The target is a GIY-YIG nuclease family protein from a Candidatus Bathyarchaeota archaeon.

Target sequence: MKGVYVLMISVNRDIRINVGALGKINFDKGLYAYVGSGQNNLEKRIRRHLGKTKRKFWHIDYLLDSNHVRVVKFFQKDAEKPAECGIAERISLKGMPVDGFGSSDCKCKSHLFKIKDYQFFREFMQEST

Starting minibinder: QLSSEEFLRRQVALLDQIDALNAQLNARPIDADDAETRRIRAEIARIQAEAKRMKRANYHLYPGRGGDVMDLVRDYAQ

Modelled complex:
Amino acid sequence: MKGVYVLMISVNRDIRINVGALGKINFDKGLYAYVGSGQNNLEKRIRRHLGKTKRKFWHIDYLLDSNHVRVVKFFQKDAEKPAECGIAERISLKGMPVDGFGSSDCKCKSHLFKIKDYQFFREFMQEST
Amino acid sequence: QLSSEEFLRRQVALLDQIDALNAQLNARPIDADDAETRRIRAEIARIQAEAKRMKRANYHLYPGRGGDVMDLVRDYAQ
């Protein structure tokens, strides 16, 4: 299945972590939205994010490895890969970007944003149960 | 151009180097900003760029799998 997803990520205290070559990043306590896609197996990629992280392939792997960070919900939508950056642009209108996070393969400034709530995604994506 | 198996083997070798560099980085104080910490980060960036170039040069091995090639590398590495 091809599609895009948004992870709702709770950071339960202010933390500072190394995100590989991106460097040290401060994450204030709060709710974050991470945008990604799966062009071969969307469900498998989402399951990997929800499970134990073993190796660091993507920036998000470094964040999710923290004991103070958890995925609380996700949204998904059948879509082609270009929709990933489109959703990131839409989120950028409502949230504070983590510059350079997860955007190595697109022109967007970021794929990770600090947000206030996730009601926006209910308008156009399928919510996890 | 590489065979599929050689491509996967080389991708895993690059990830092993990144794993070793991450271990070095994590052994340093989180607030370290010395030349060695910056050098380790720069090396990770160079290896990631090489892995990306190799992936782009070998997309023909995986038609229709564009951005998901790293899922295949991950499965091979396990």

All structures and outcomes here are computed, and none has been checked by experiment.

## Mutant 1

Binder Arg65, in a loop, only grazes target Asn40. What does Arg65→Glu do?

The mutant is expected to be a much stronger binder and becomes the incumbent. Glu65 only brushes target Gln39 and Asn40, but elsewhere binder Asn26 gains a hydrogen bond to target Asn18, and binder Gln48 and Ala51 engage target Phe57. An acid may better suit this lysine- and arginine-rich surface.

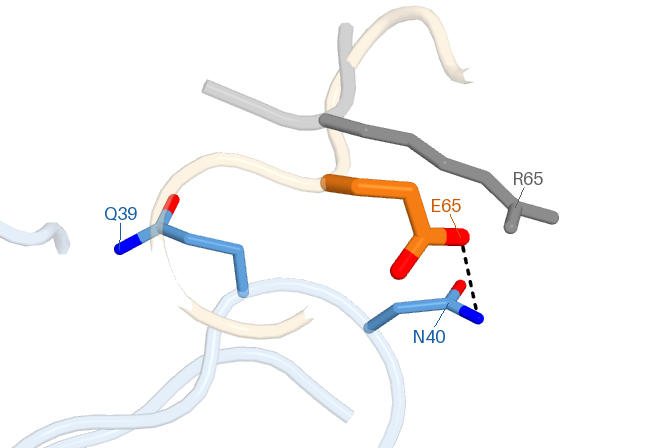
Arg65→Glu near target Gln39 and Asn40, with the old side chain gray, the new one orange and target residues blue. Each close-up shows one of several predicted models, with close polar atoms joined by dashes; some don't hold up in repeat predictions, and the text doesn't count them.

## Mutant 2

Binder Asp19 forms a salt bridge with target Arg55, Ile44 rests on target Gly20 and Ala21, and Ala45 skims Ala21. How does Asp19→Asn/Ile44→Leu/Ala45→Glu fare?

A weaker binder is expected. Asn19 shifts to target Lys56, Leu44 keeps only Gly20, and Glu45 finds no lasting partner. The lost salt bridge may matter, but the swaps cannot be judged separately.

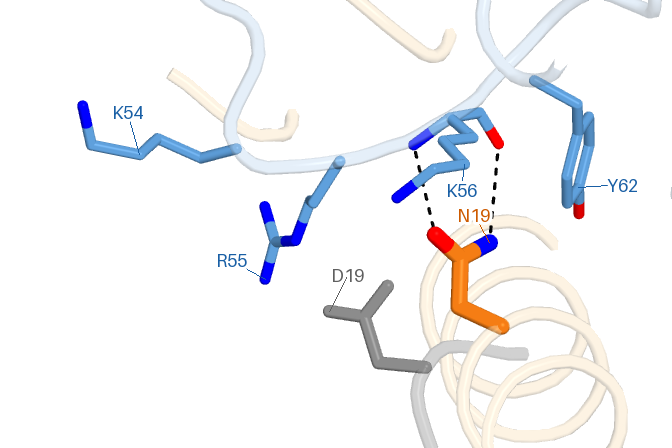
Asp19→Asn with target Lys54, Arg55, Lys56 and Tyr62.

## Mutant 3

Binder Asp31, in a loop, pairs with target Arg16 and hydrogen-bonds through its backbone to target Lys24. What follows from Asp31→Tyr?

This mutant is expected to bind far more weakly, and no reliable complex emerges. Tyrosine cannot form the salt bridge, which probably anchors the loop.

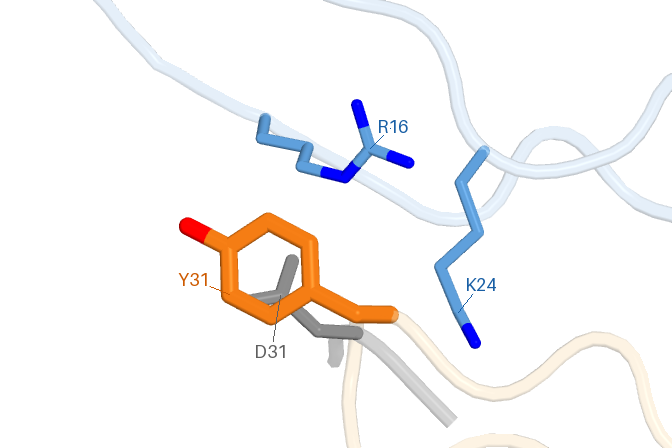
Asp31→Tyr with target Arg16 and Lys24.

## Mutant 4

Binder Leu25 packs against target Asn18, Asn26 hydrogen-bonds to the same residue, and Asp71 pairs with target Arg45. What is the effect of Leu25→Ile/Asn26→Asp/Asp71→Val?

Expect a much weaker binder, with no dependable placement on the target. Valine cannot keep the salt bridge, and both contacts with Asn18 are altered, so either site could be responsible.

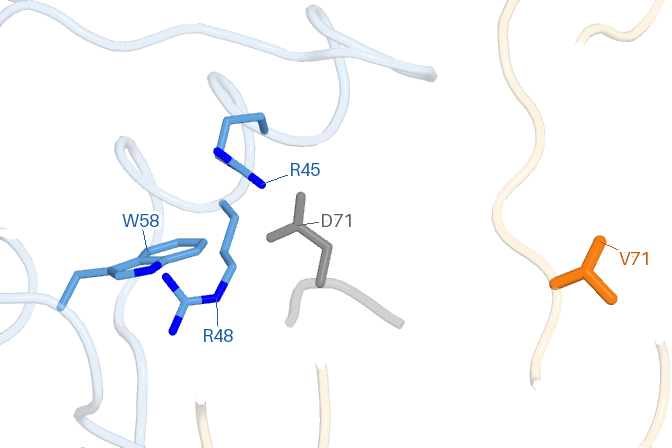
Asp71→Val, overlaid on the earlier pose, with target Arg45, Arg48 and Trp58.

## Mutant 5

Binder Asp68, on helix 3, hydrogen-bonds to the backbone of target Gln39, Asn40 and Asn41 and pairs with target Arg45. How does Asp68→Asn compare?

Predicted binding is far weaker, and the pose becomes uncertain. Asparagine keeps the size but loses the charge and trades an acceptor oxygen for a donor group. This site likely needs the full carboxylate.

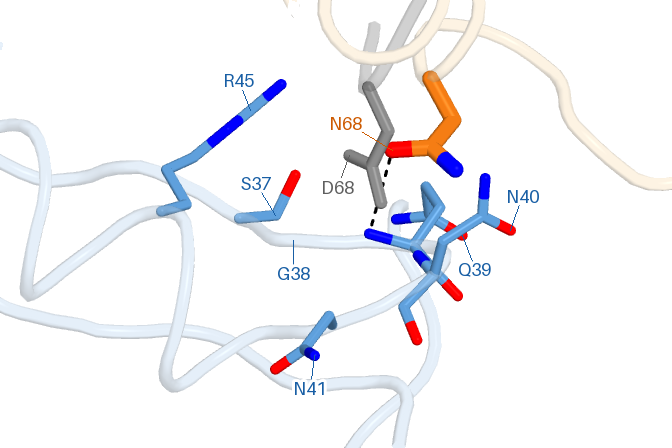
Asp68→Asn with target Gly38, Gln39, Asn40, Asn41 and Arg45.

## Mutant 6

Binder Leu15, on helix 1, lies against target Arg55 and Phe57. What happens with Leu15→Met?

The mutant is expected to be a much weaker binder and has no convincing pose. Both side chains are hydrophobic, so leucine's branched, less flexible shape may be what fits here.

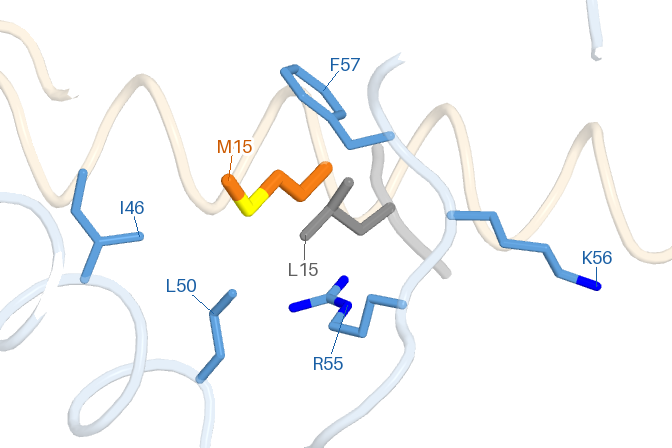
Leu15→Met with target Arg55, Lys56 and Phe57.

## Mutant 7

Binder Leu25, on helix 1, leans on target Asn18. What does Leu25→Val do alone?

Far weaker binding is expected, again without a trustworthy complex. Valine is shorter and, like the isoleucine in mutant 4, branches next to the backbone. That shape may suit both the helix and the contact less well.

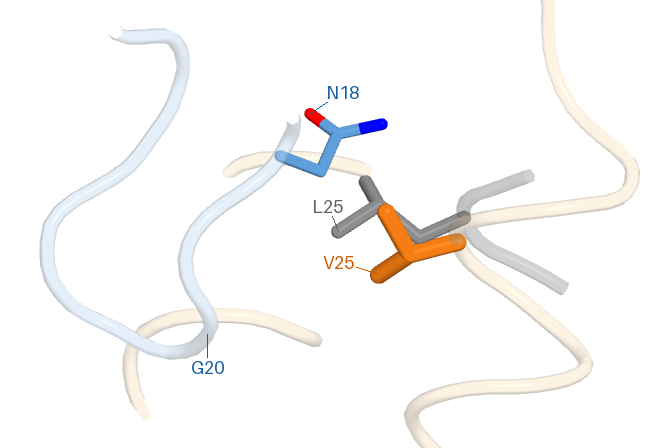
Leu25→Val with target Asn18 and Gly20.

## Mutant 8

Binder Glu65 brushes target Gln39 and Asn40, Met70 packs against target Phe57 and Trp58, and Asp71 pairs with target Arg45. Where does Glu65→Tyr/Met70→Val/Asp71→Ala lead?

It gives what is expected to be a much weaker binder, with no settled pose. Two acids are gone and the side chain facing the aromatic pair is shorter, any of which could contribute.

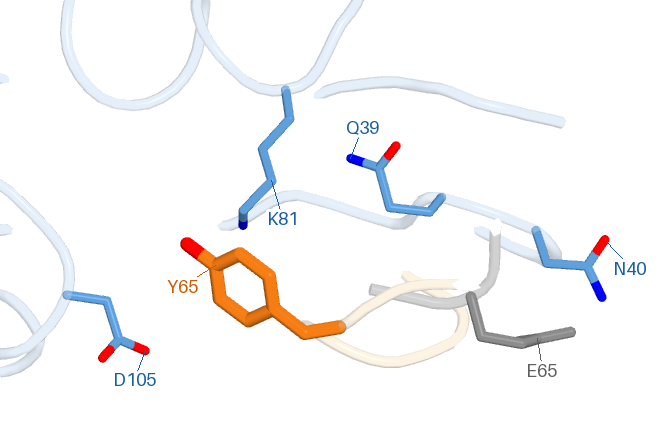
Glu65→Tyr, overlaid on the earlier pose, with target Gln39, Asn40, Lys81 and Asp105.

## Mutant 9

Binder Gln48 touches target Phe57 and hydrogen-bonds to its backbone. Gly67 makes a backbone hydrogen bond to target Arg45, which also pairs with Asp71. What comes of Gln48→Tyr/Gly67→Asp/Asp71→Gln?

Binding is predicted to be much weaker, and the complex is poorly defined. As in mutants 4 and 8, Asp71 is lost, which hints that its charge matters, though it is never swapped alone.

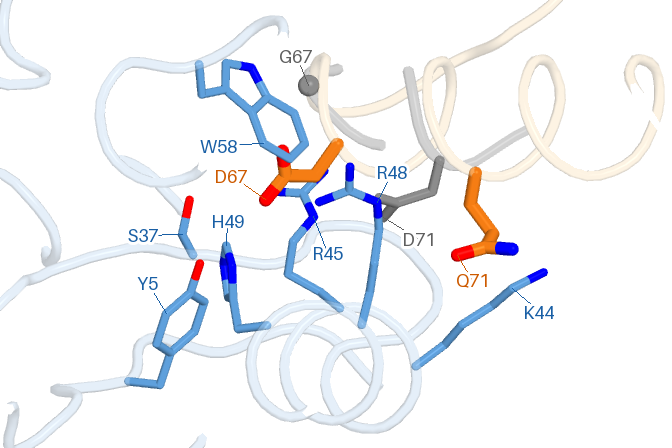
Gly67→Asp/Asp71→Gln, overlaid on the earlier pose, with target Lys44, Arg45, Arg48 and Trp58.

## Mutant 10

Binder Arg74, on helix 3, pairs with target Asp61 and touches Trp58, while lying against the like-charged target Arg48. How does Arg74→Tyr fare?

The mutant is expected to be a stronger binder and takes over as the incumbent. Tyr74 hydrogen-bonds to target Arg48 and Asp61 and packs against Arg48, Arg55, Phe57 and Trp58. It probably relieves repulsion while adding a ring that suits both arginines and aromatics.

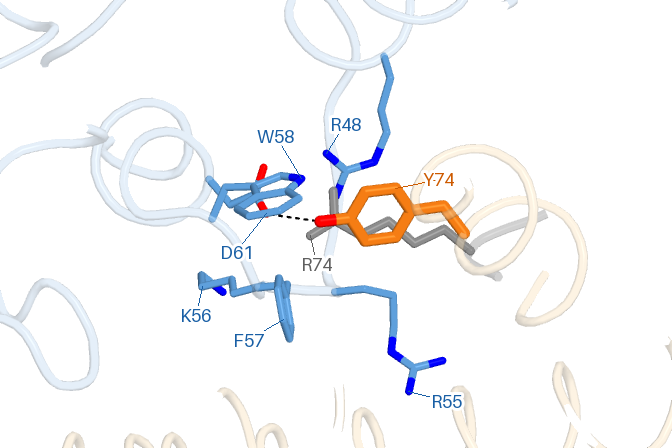
Arg74→Tyr with target Arg48, Arg55, Phe57, Trp58 and Asp61.

## Mutant 11

Binder Arg41 rests on target Gly23, Lys52 hydrogen-bonds to target Ser104, and Met70 meets target Phe57 and Trp58. What does Arg41→Ala/Lys52→Arg/Met70→His do?

A much weaker binder is expected. Ala41 only skims target Gly20 and Ala21, and Arg52 has no stable partner. His70 keeps both aromatic contacts and adds a hydrogen bond to Trp58, but binder Ile18, Gln48 and Ala51 stop packing on Phe57. That loosening may outweigh the new bond.

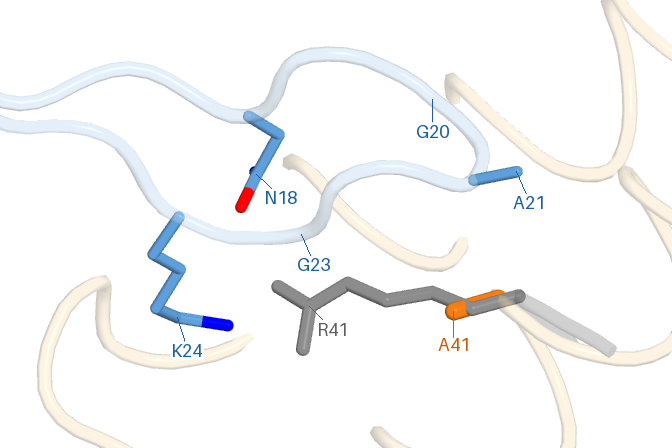
Arg41→Ala with target Asn18, Gly20, Ala21 and Gly23.

## Mutant 12

The binder's Tyr62 sits in a loop and makes no consistent contact with the target. What is the effect of Tyr62→Pro?

It is expected to bind far more weakly. Pro62 makes no steady contact either, but binder Asp68 and Asp71 lose packing against target Gln39 and Arg45, respectively. Proline may reshape the loop leading into helix 3.

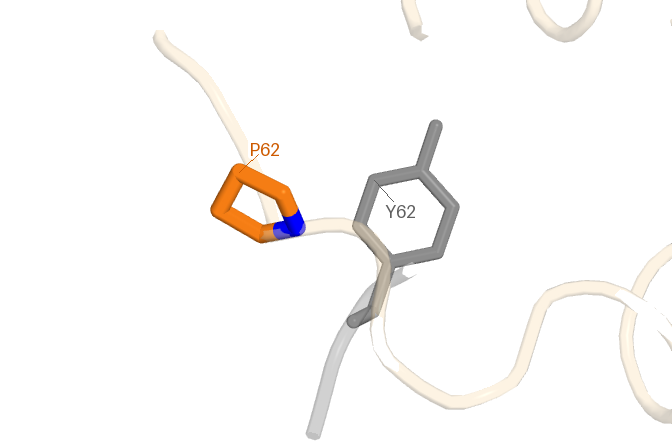
Tyr62→Pro, with no target residue close enough to be drawn.

## Mutant 13

Binder Asp19, on helix 1, forms a salt bridge with target Arg55. How does Asp19→Tyr compare?

Expect a far weaker binder, without a credible pose. Both this tyrosine and the asparagine in mutant 2 remove the charge, suggesting that Arg55 favors an acid here.

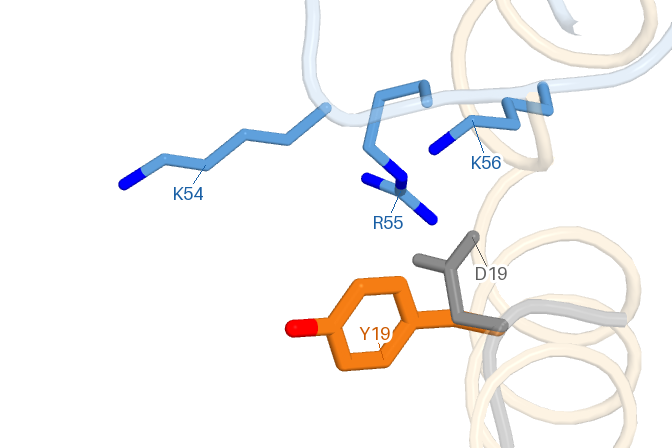
Asp19→Tyr, overlaid on the earlier pose, with target Lys54, Arg55 and Lys56.

## Mutant 14

Binder Ile18 packs against target Phe57, Ala45 skims target Ala21, and Glu65 now rests on target Asn40. What follows from Ile18→Val/Ala45→Gly/Glu65→Thr?

The mutant is expected to be a weaker binder. Gly45 and Thr65 keep similar contacts, but Val18 loses Phe57, as do binder Gln48 and Ala51. Thinner packing around that ring is one plausible cause, despite a new salt bridge from binder Asp71 to target Arg48.

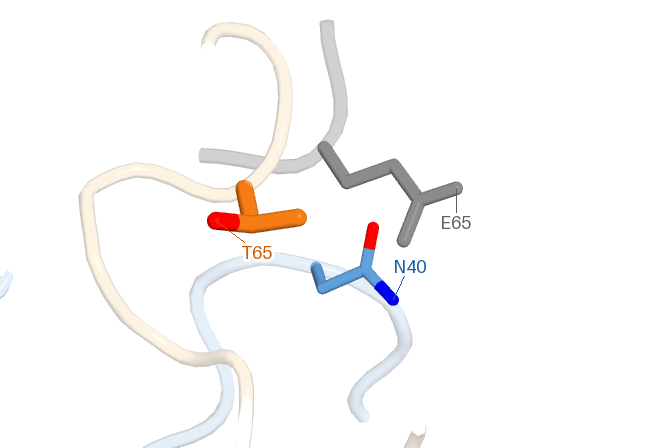
Glu65→Thr with target Asn40.

## Mutant 15

Binder Ala77, near the end of helix 3, just reaches target Arg55. What happens with Ala77→Ile?

Weaker binding is predicted. Ile77 still only grazes Arg55, while binder Tyr74 loses its packing against target Phe57 and Trp58. The added bulk may nudge the tyrosine out of place.

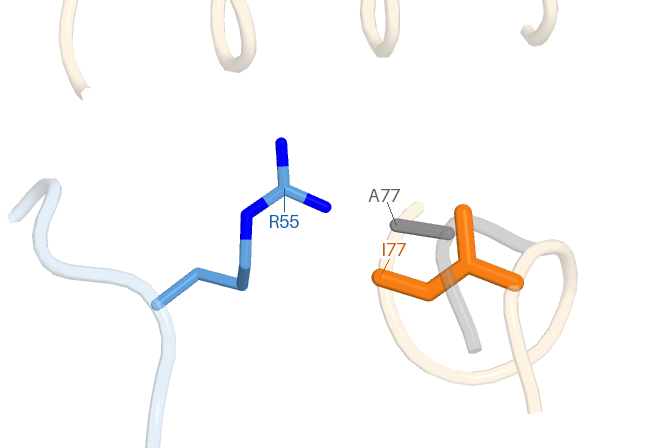
Ala77→Ile with target Arg55.

## Mutant 16

Binder Asp16, on helix 1, also pairs with target Arg55. What does Asp16→Thr do?

The result is expected to be a weaker binder. Thr16 hydrogen-bonds to Arg55, but binder Leu15 slips off that arginine and Tyr74 off target Phe57. A neutral bond seems not to replace the salt bridge fully.

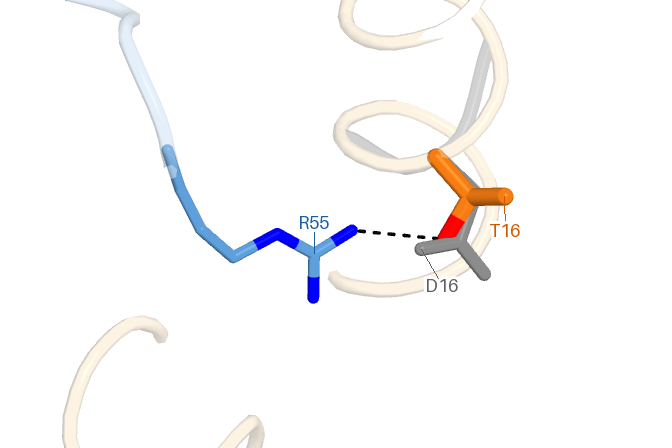
Asp16→Thr with target Arg55.

## Mutant 17

Binder Val12 grazes target Arg55, Met70 and Tyr74 both lie against target Phe57 and Trp58, and Tyr74 hydrogen-bonds to target Arg48 and Asp61. How does Val12→Arg/Met70→Leu/Tyr74→Leu fare?

A much weaker binder is expected, with no reliable pose. Leu74 lacks tyrosine's ring and hydroxyl, and Arg12 may be repelled by Arg55, but no swap can be singled out.

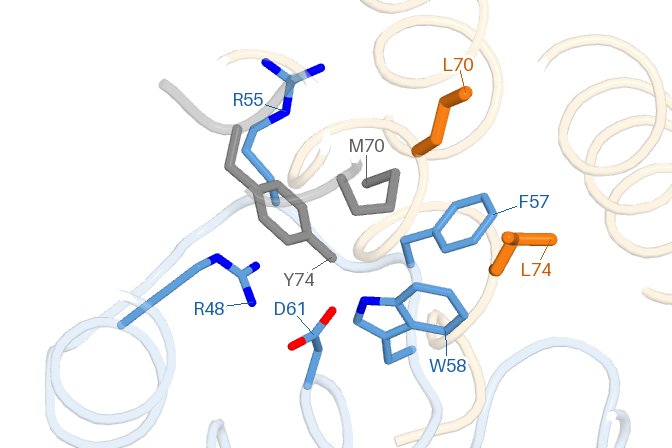
Met70→Leu/Tyr74→Leu, overlaid on the earlier pose, with target Arg48, Arg55, Phe57, Trp58 and Asp61.

## Mutant 18

Binder Lys55, on helix 2, brushes target Phe57, while Asn58 and Gly67 have no lasting target contacts in the incumbent. What comes of Lys55→Met/Asn58→Gln/Gly67→Glu?

The mutant is expected to be a much stronger binder and becomes the incumbent. Met55 packs against Phe57, and Gln58 stays clear of the target. Glu67 pairs with target Lys81, packs against Trp58 and makes a backbone hydrogen bond to Arg45, despite lying near the like-charged target Glu84. Better cover of the aromatic pair and the new salt bridge probably help, though neither is isolated. Mutant 9 also had an acid at 67, but a shorter one, with different accompanying swaps.

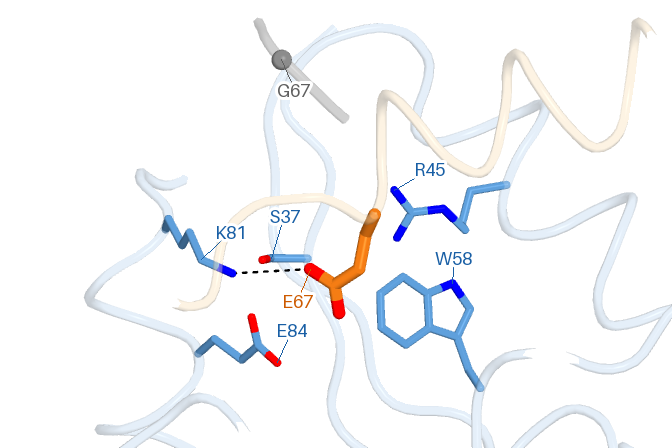
Gly67→Glu, with the old binder overlaid on the new pose, beside target Arg45, Trp58, Lys81 and Glu84.

## What the predictions favor

The best design overall is mutant 18, which carries Lys55→Met/Asn58→Gln/Arg65→Glu/Gly67→Glu/Arg74→Tyr and is expected to be a much stronger binder than the starting design.

Final sequence: QLSSEEFLRRQVALLDQIDALNAQLNARPIDADDAETRRIRAEIARIQAEAKRMMRAQYHLYPGEGEDVMDLVYDYAQ

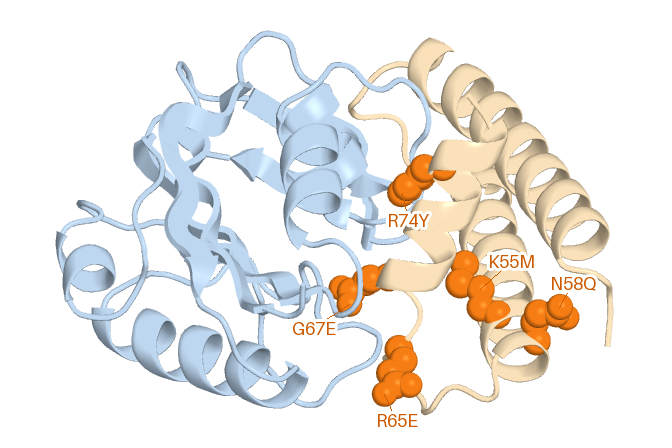
The final complex, with the target pale blue, the binder pale orange and side chains that differ from the start as orange spheres.

The predictions favor acids facing the target's basic residues: binder Asp16 and Asp19 at target Arg55, Asp31 at Arg16, and Asp68 at Arg45 and the neighboring loop backbone. Binder Glu65 is also preferred to arginine. Support for binder Asp71 at target Arg45 and Glu67 at Lys81 comes only from combined swaps.

They also favor close, largely hydrophobic packing around target Phe57, supplied by binder Leu15, Ile18, Ala51, Met55 and Met70. Binder position 74 does best with tyrosine, which joins that packing and hydrogen-bonds to target Arg48 and Asp61, while position 25 prefers leucine against target Asn18.

The changes to avoid are neutralizing the paired acids, replacing binder Leu15 or Leu25 even with the similar residues tried, adding bulk at binder position 77, and putting proline at binder position 62.